# Designing a minibinder against Vibrio pseudoazurin

The target is pseudoazurin from Vibrio: MKKYLLLVSLLLQSTSLIAQEHKIKMLDFGKDGGMVFEPGFIAAEPGDKITFIPTTSGHFVRSSLVPNGATEWLSTMDEEYSITVEKEGVYVYYCPPHLSMAMLGVIQVGKASGKIQVTEKMKSFNRRQIMNKQRIWSYLEQVEWTEK

The starting minibinder is: DEEEKLEEAKLFLQVFKILKNSFKRQMKKVIEAGGDYDKAKKVLKNYLAMKAQAEKEMKEAGFSDEILERALQ

Modelled complex:
């Protein structure tokens, strides 16, 4: 009896690899202003689940940047949308009808590298953001880069 | 250059259209749910705040009347 309890306890401790779920609200107005994903930055681990909650209507999710080998994202309007993130790196996503207002977010999955390359790609993307132009940079500076 | 300014002006005009449509959609949902006064006030307050921000940023961008006329076509 006790050896099975100890074994089960060890198995439960080893289940620290259980995927975490991260919930991101889609809002017309939130902490960071108008047209936001909240939180705008999250850190996740490979295997984690990301769930987008249509707290206010009129929003959906599309990826702008995913790590090499990762699946690109596209949801439908007002969908509660979930995706499992497997590839390490930086994910950038947005709400297509509200890109001009910088309705976007950043997810770091595990280790992130290629800061210069990500930054250059996001400069091009930033030209579509006429309002809240600093928002993407404030999220990207929260990324913990492993190197250049 | 003139083409980049024209595109920027079009994006600001798109922002105002977005804000108006968001207000209409959100207010319609409040009314359909029973017309809660406090929720309606919040929808209006948020719209006016976003509109004021957009007006300020567009003013700071400084578009000429010619660019604005072209953007409205």
């Amino acid at each position: 009896m006790k050896k099975y309890l100890l074994l089960v306890s060890l198995l439960l401790q080893s289940t620290s690899l259980i995927a975490q779920e991260h919930k991101i609200k889609m809002l017309d107005f939130g902490k960071d202003g108008g047209m936001v994903f909240e939180p705008g930055f999250i850190a996740a681990e490979p295997g984690d689940k990301i769930t987008f909650i249509p707290t206010t209507s009129g929003h959906f999710v599309r990826s702008s940047l995913v790590p090499n080998g990762a699946t690109e994202w596209l949801s439908t309007m007002d969908e509660e949308y979930s995706i499992t993130v497997e590839k390490e790196g930086v994910y950038v996503y947005y709400c297509p009808p509200h890109l001009s207002m910088a309705m976007l977010g950043v997810i770091q999955v595990g280790k992130a590298s290629g800061k210069i390359q990500v930054t250059e790609k996001m400069k091009s993307f930033n030209r579509r953001q006429i309002m809240n132009k600093q928002r993407i940079w404030s999220y990207l500076e929260q990324v913990e880069w492993t190197e250049k | 250059d003139e083409e980049e300014k024209l595109e920027e002006a079009k994006l600001f005009l798109q922002v105002f259209k977005i804000l108006k449509n968001s207000f209409k959609r959100q207010m319609k949902k409040v009314i359909e749910a029973g017309g809660d006064y406090d929720k309606a006030k919040k929808v209006l307050k948020n719209y006016l705040a976003m509109k004021a921000q957009a007006e300020k940023e567009m003013k700071e961008a400084g578009f000429s009347d010619e660019i604005l006329e072209r953007a409205l076509q």

Every structure and outcome here is a computed prediction, and none rests on a binding measurement.

## Helix 1 and positions away from the target

Ser22, on the binder's first helix, hydrogen bonds to the target's Asp28. What happens when S22T adds a methyl group?

Result: The variant is expected to bind about as well as the starting design, which remains the working design. Thr22 rests against the target's Asp28 and Met35 without the hydrogen bond, so added packing may offset the lost polar contact.

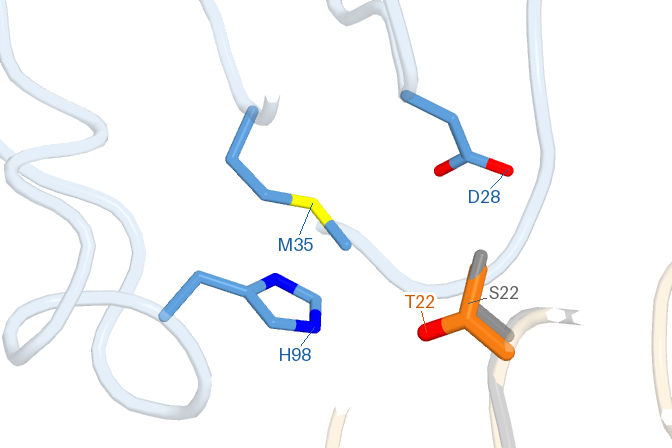
S22T beside target Asp28, Met35 and His98, with the old side chain gray, the new one orange and target residues blue. Here and below, any dashes link polar atoms that lie close in one sampled model; only those that persist from model to model count as bonds in the text.

The binder's Leu72, on helix 3, makes no lasting contact with the target. Does giving it a charge with L72K matter?

Result: Predicted binding is essentially unchanged, and the mutation is not kept. Lys72 also stays clear of the target, which probably explains the indifference.

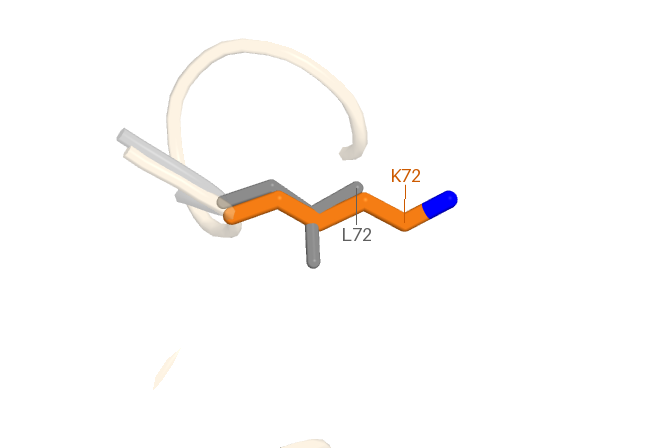
L72K, with no target residue near enough to draw.

Lys29 on binder helix 1 lies against the target's Ser57. How does an aromatic ring fare there, in K29F?

Result: This variant is expected to be neither a stronger nor a weaker binder, so the working design stands. Phe29 makes no persistent contact, suggesting that the lysine's contact contributes little.

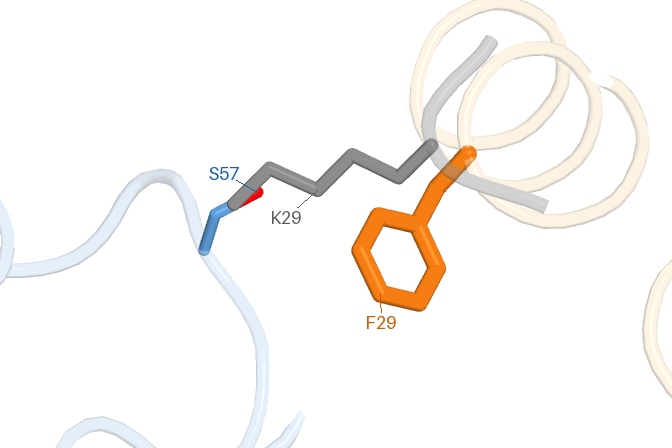
K29F near target Ser57.

Leu19, also on helix 1, sits against the target's Met101. What does L19N, a polar residue of similar size, do?

Result: A much weaker binder is expected, and Leu19 stays. The variant cannot be placed reliably on the target. An amide pays for shedding water, and a methionine offers little hydrogen bonding in return, so this spot probably needs a nonpolar side chain.

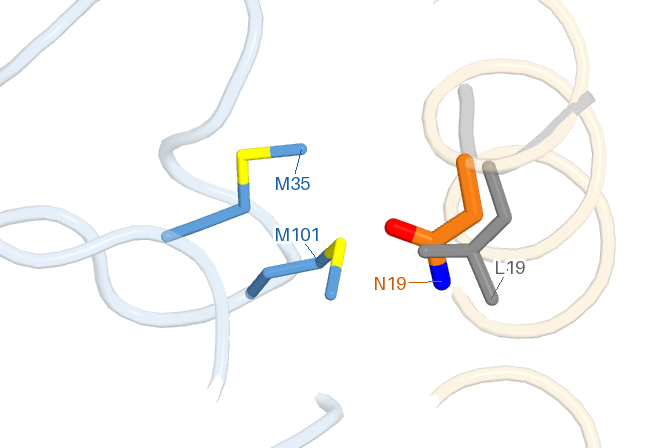
L19N, laid onto the earlier design's pose, with target Met35 and Met101.

Tyr47, on binder helix 2, has no regular partner on the target. What follows from shrinking it with Y47V?

Result: The variant is expected to be a stronger binder and becomes the working design. Val47 is no more engaged with the target than the tyrosine was, so its contacts do not explain the gain. A change in how the binder's own helices settle is one possibility.

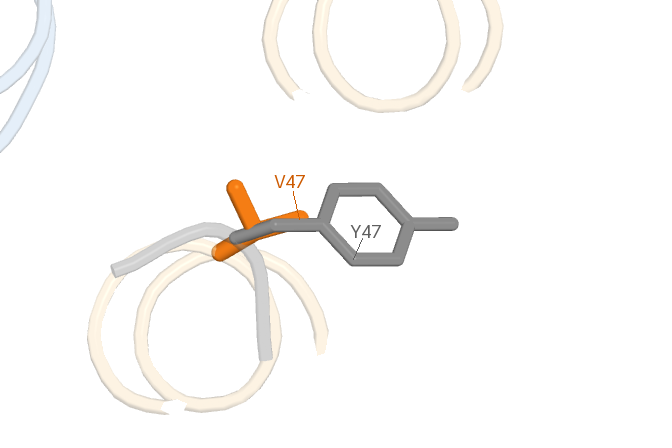
Y47V, with no target residue within drawing range.

## Around the target's Asp28

In the new working design, Gln26 on helix 1 lies against the target's Asp28 and hydrogen bonds to it. Can histidine do the same job, in Q26H?

Result: The prediction is for a far weaker binder, and Gln26 is retained. His26 keeps both interactions with Asp28 and also touches the target's Thr56, so no missing contact accounts for the drop. A rigid ring may fit less comfortably than a flexible amide.

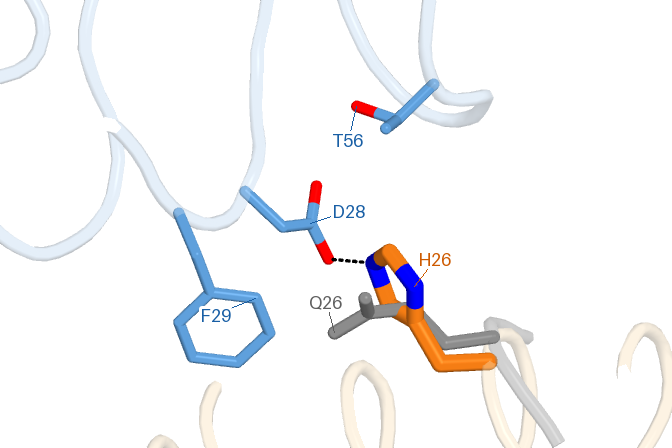
Q26H among target Asp28, Phe29 and Thr56.

The binder's Ser22 still hydrogen bonds to the target's Asp28. How does S22T behave now that Val47 is present?

Result: This time the variant is expected to be a weaker binder, so serine stays. Thr22 again trades the hydrogen bond for packing with the target's Asp28 and Met35, but now the binder's Gln26 also loses its packing against Asp28. That extra loss may explain why a mutation that is neutral in one background costs something in another.

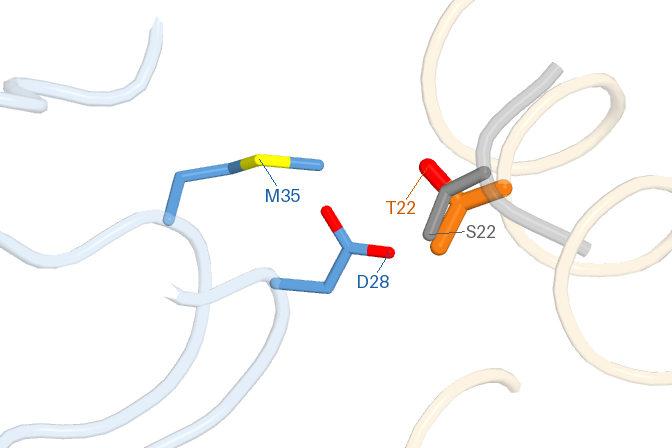
S22T in the Val47 design, beside target Asp28 and Met35.

## The nonpolar surface and its borders

On helix 1, Leu11 touches the target's Ile130, and Ile18 its His98 and Met101. On helix 2, Asn46 meets the target's Phe29. What do L11Y, I18F and N46A do together?

Result: The combination is expected to be a much weaker binder and is set aside. No dependable binding pose emerges. The added rings may crowd the interface while alanine withdraws from Phe29, but no single mutation can be blamed.

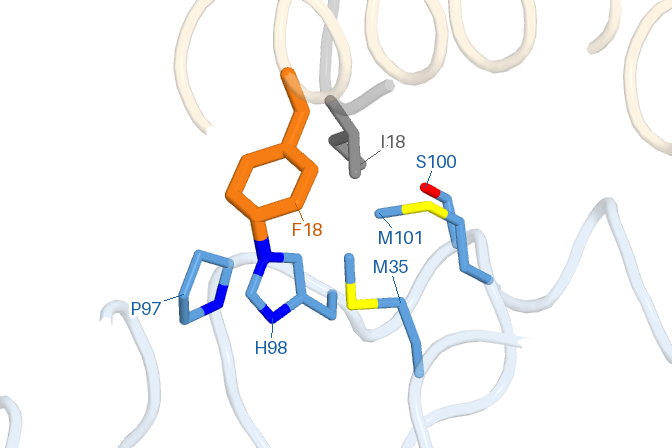
I18F near target Met35, Pro97, His98, Ser100 and Met101.

The next variant again changes the binder's Leu11 and Asn46, which touch the target's Ile130 and Phe29, along with helix 2's Glu57, which only grazes the target's Ile130 and Met131. How do L11A, N46H and E57I fare?

Result: Predicted binding is far weaker, and none is kept. The binding pose becomes uncertain. Alanine could leave a gap beside Ile130, though the other mutations may matter as much.

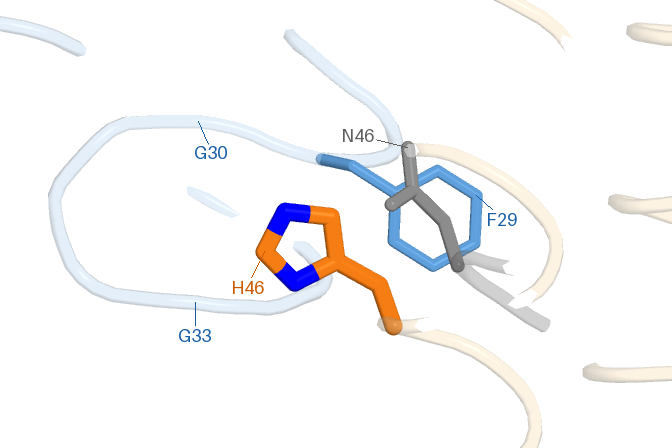
N46H beside target Phe29, Gly30 and Gly33.

Glu8 on helix 1 rests on the target's Ile130, the binder's Gln26 bonds to the target's Asp28, and its Glu57 brushes the target's Ile130 and Met131. What comes of combining E8F, Q26H and E57D?

Result: The variant is expected to be a far weaker binder and is dropped. It has no reliable pose. Q26H is costly alone and may suffice to explain this, leaving the other two mutations hard to judge.

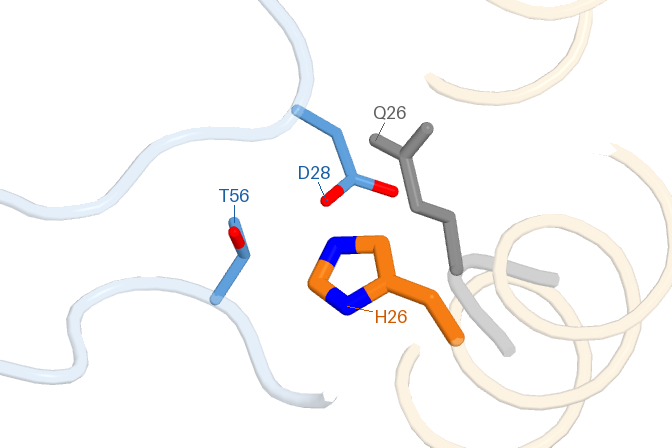
Q26H, laid onto the earlier design's pose, with target Asp28 and Thr56.

Met50 on binder helix 2 lies over the target's Phe29 and Gly34. What happens if M50F puts a ring there?

Result: A much weaker binder is predicted, so methionine stays. Phe50 keeps those contacts and reaches the target's Met101 and Met131, while the binder's Glu57 settles against Met131. However, the binder's Leu19 loses its hold on Met101. The stiff ring may disrupt a fit that flexible methionine allows: touching more residues need not mean fitting better.

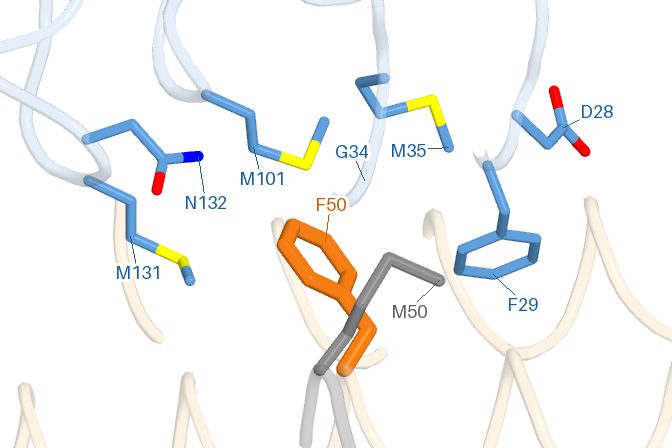
M50F amid target Asp28, Phe29, Gly34, Met35, Met101, Met131 and Asn132.

Phe12 on helix 1 leans on the target's Ile130. Can another nonpolar residue stand in, as in F12I?

Result: Binding is expected to be far weaker, and Phe12 is kept. Ile12 still touches Ile130, and the binder's Glu57 gains packing against the target's Met131, so the contacts alone do not explain the loss. The smaller, branched side chain may cover the surface less well or support the binder's fold less effectively.

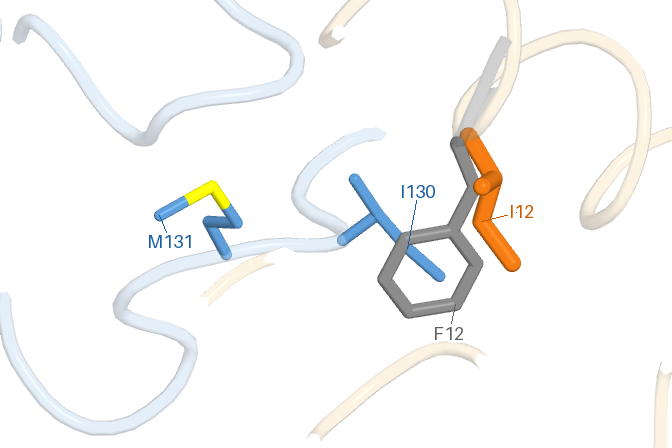
F12I with target Ile130 and Met131.

The binder's Gln53, on helix 2, touches the target's Met131 and hydrogen bonds to its Asn132. Binder Leu11 contacts target Ile130, and binder Glu57 skims target Ile130 and Met131. What is the effect of L11N, Q53L and E57W?

Result: Together they are expected to make a much weaker binder, and the working design is unchanged. No trustworthy pose is found. Leucine cannot make Gln53's side-chain hydrogen bond, asparagine is a poor match for Ile130 and tryptophan is bulky, so any of them could contribute.

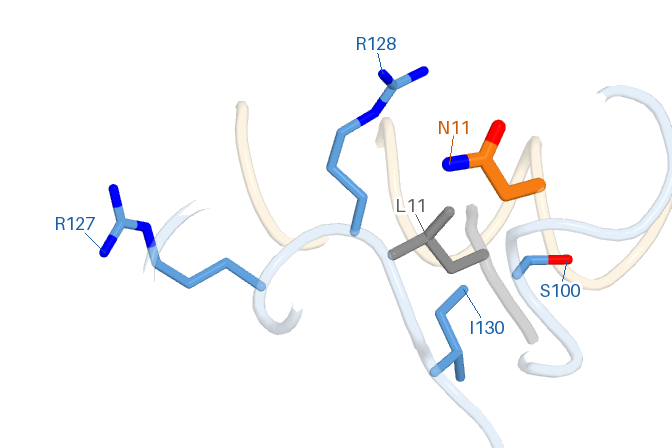
L11N near target Ser100, Arg127, Arg128 and Ile130.

Along helix 1, Phe12 touches the target's Ile130, and Val15 its Met101 and Met131. The binder's Arg25 forms a salt bridge with the target's Asp28, hydrogen bonds to its Ser57 backbone and lies against its Ser57 and Gly58. What do F12H, V15H and R25Y do?

Result: The expectation is a far weaker binder, so all three are discarded. The variant's position on the target is unresolved. Polar rings facing a nonpolar surface and the removal of arginine's charge are both plausible causes that cannot be separated here.

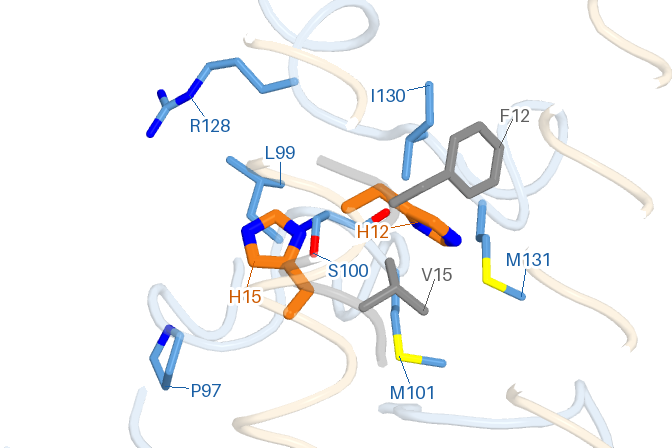
V15H and F12H, laid onto the earlier design's pose, near target residues including Met101, Ile130 and Met131.

## The charged edges at Asp28 and Arg127

The binder's Gln26 both packs against and hydrogen bonds to the target's Asp28. How does the larger tyrosine do, in Q26Y?

Result: The variant is expected to be a much weaker binder, and glutamine stays. Tyr26 holds no lasting contact, and the binder's neighbouring Arg25 loses its hydrogen bond to the target's Ser57 backbone. Together with Q26H, this suggests that the site accommodates rings poorly.

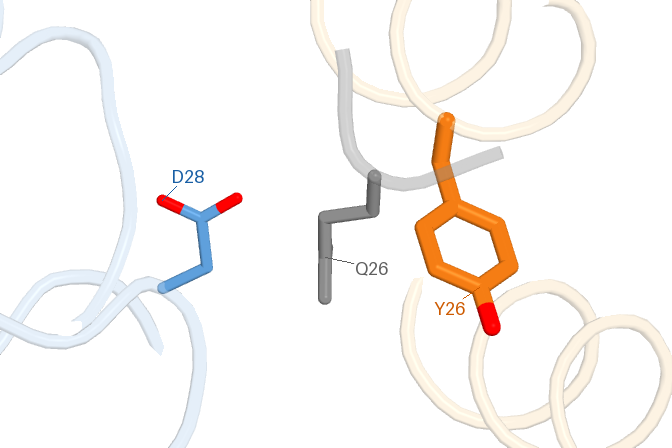
Q26Y beside target Asp28.

Glu8 on helix 1 touches the target's nonpolar Ile130. What does an aromatic side chain bring, in E8Y?

Result: Far weaker binding is predicted, and the mutation is not adopted. Tyr8 still touches Ile130, so the contacts give no clear reason. Added bulk or the loss of negative charge near the target's Arg127 could be responsible, and either would also fit the variant containing E8F.

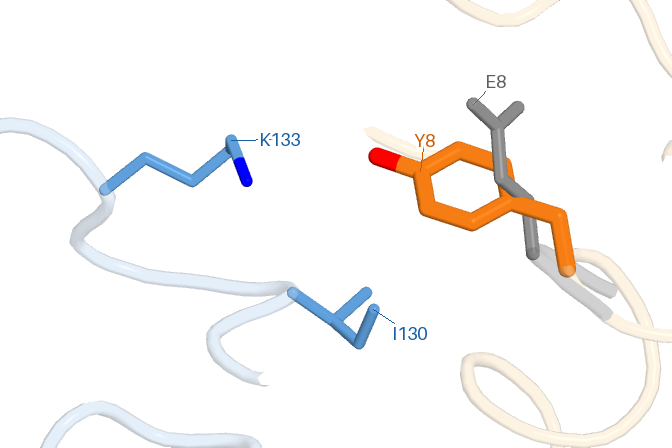
E8Y with target Ile130 and Lys133.

The binder's Glu8 rests on the target's Ile130, while Lys42 and Met58 on helix 2 have no consistent target contacts. How do E8D, K42E and M58F fare together?

Result: This variant is expected to be a stronger binder and becomes the working design, with all three mutations. Asp8 keeps the Ile130 contact and forms a salt bridge with the target's Arg127. The binder's Leu11 now also reaches the target's Arg128, and its Val15 the target's Ser100. Glu42 and Phe58 remain off the interface. The shorter acid may let helix 1 sit more snugly, but no variant isolates it, so the credit belongs to the set.

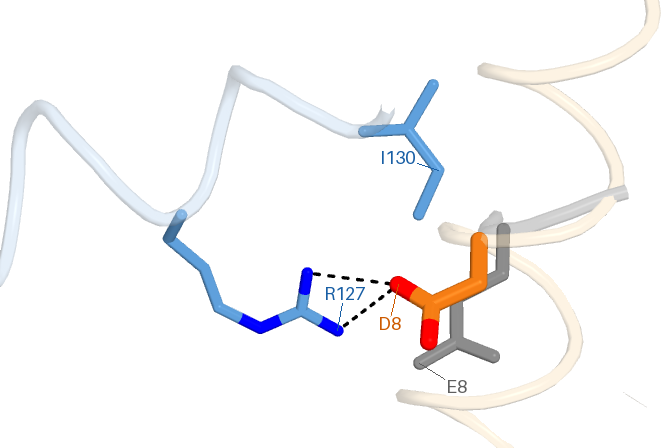
E8D with target Arg127 and Ile130.

In this working design, Glu4 near the start of helix 1 lies against the target's Arg127 and forms a salt bridge with it. What happens with E4F?

Result: A far weaker binder is expected, so Glu4 stays. Phe4 makes no sustained contact with the target. Although aromatic rings can stack on arginine, the charge pairing appears to be what this position needs.

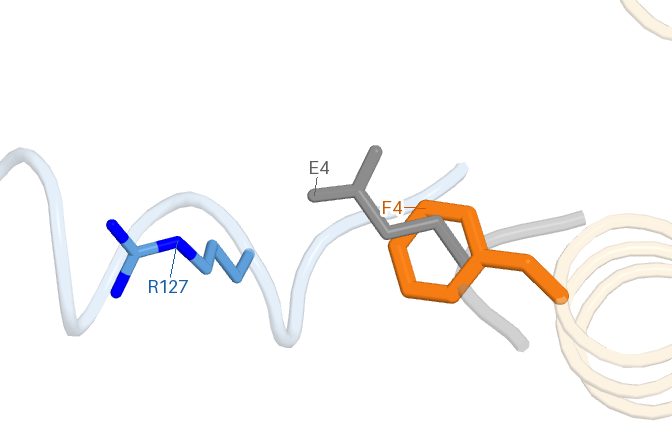
E4F near target Arg127.

## The whole interface

The best design carries E8D, K42E, Y47V and M58F. It is expected to be a much stronger binder than the starting design, and its interface is modelled with confidence.

Its sequence is: DEEEKLEDAKLFLQVFKILKNSFKRQMKKVIEAGGDYDKAKEVLKNVLAMKAQAEKEFKEAGFSDEILERALQ

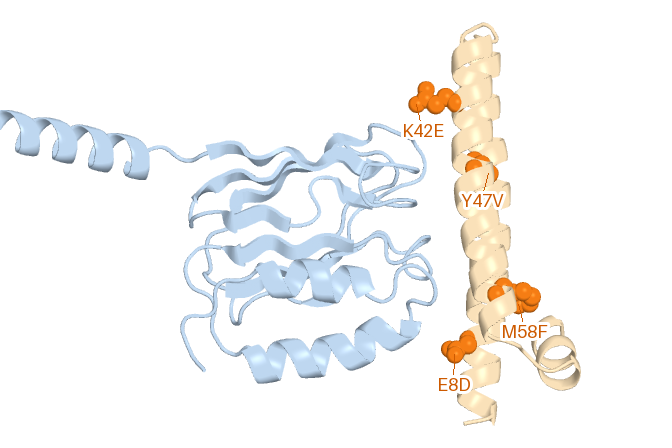
The final complex, with the target pale blue, the binder pale orange and the side chains that differ from the start as orange spheres.

The predictions favor a nonpolar centre between polar edges. In the centre, the binder's Leu11, Phe12, Val15, Ile18 and Leu19 cover the target's His98, Met101, Ile130 and Met131. From helix 2, Asn46 and Met50 meet the target's Phe29, while Gln53, Ala54 and Glu57 meet its Met131. Single mutations support a nonpolar leucine at binder position 19, phenylalanine at 12 and flexible methionine at 50. The needs of the other central positions are less certain, since they change only in combinations or not at all.

At one edge, the predictions favor acidic side chains at binder positions 4 and 8, facing the target's Arg127. At the other, they favor a small serine at 22 and a flexible glutamine at 26 bonding to the target's Asp28, with the binder's Arg25 supplying the opposite charge. Binder positions 29 and 72 tolerate the changes tried, while the predicted gain from Val47 shows that residues outside the interface can matter too.

The predictions argue against rings at binder positions 4, 8, 26 and 50, a polar residue at 19 and a smaller, branched one at 12, and against adding bulk merely to reach more of the target.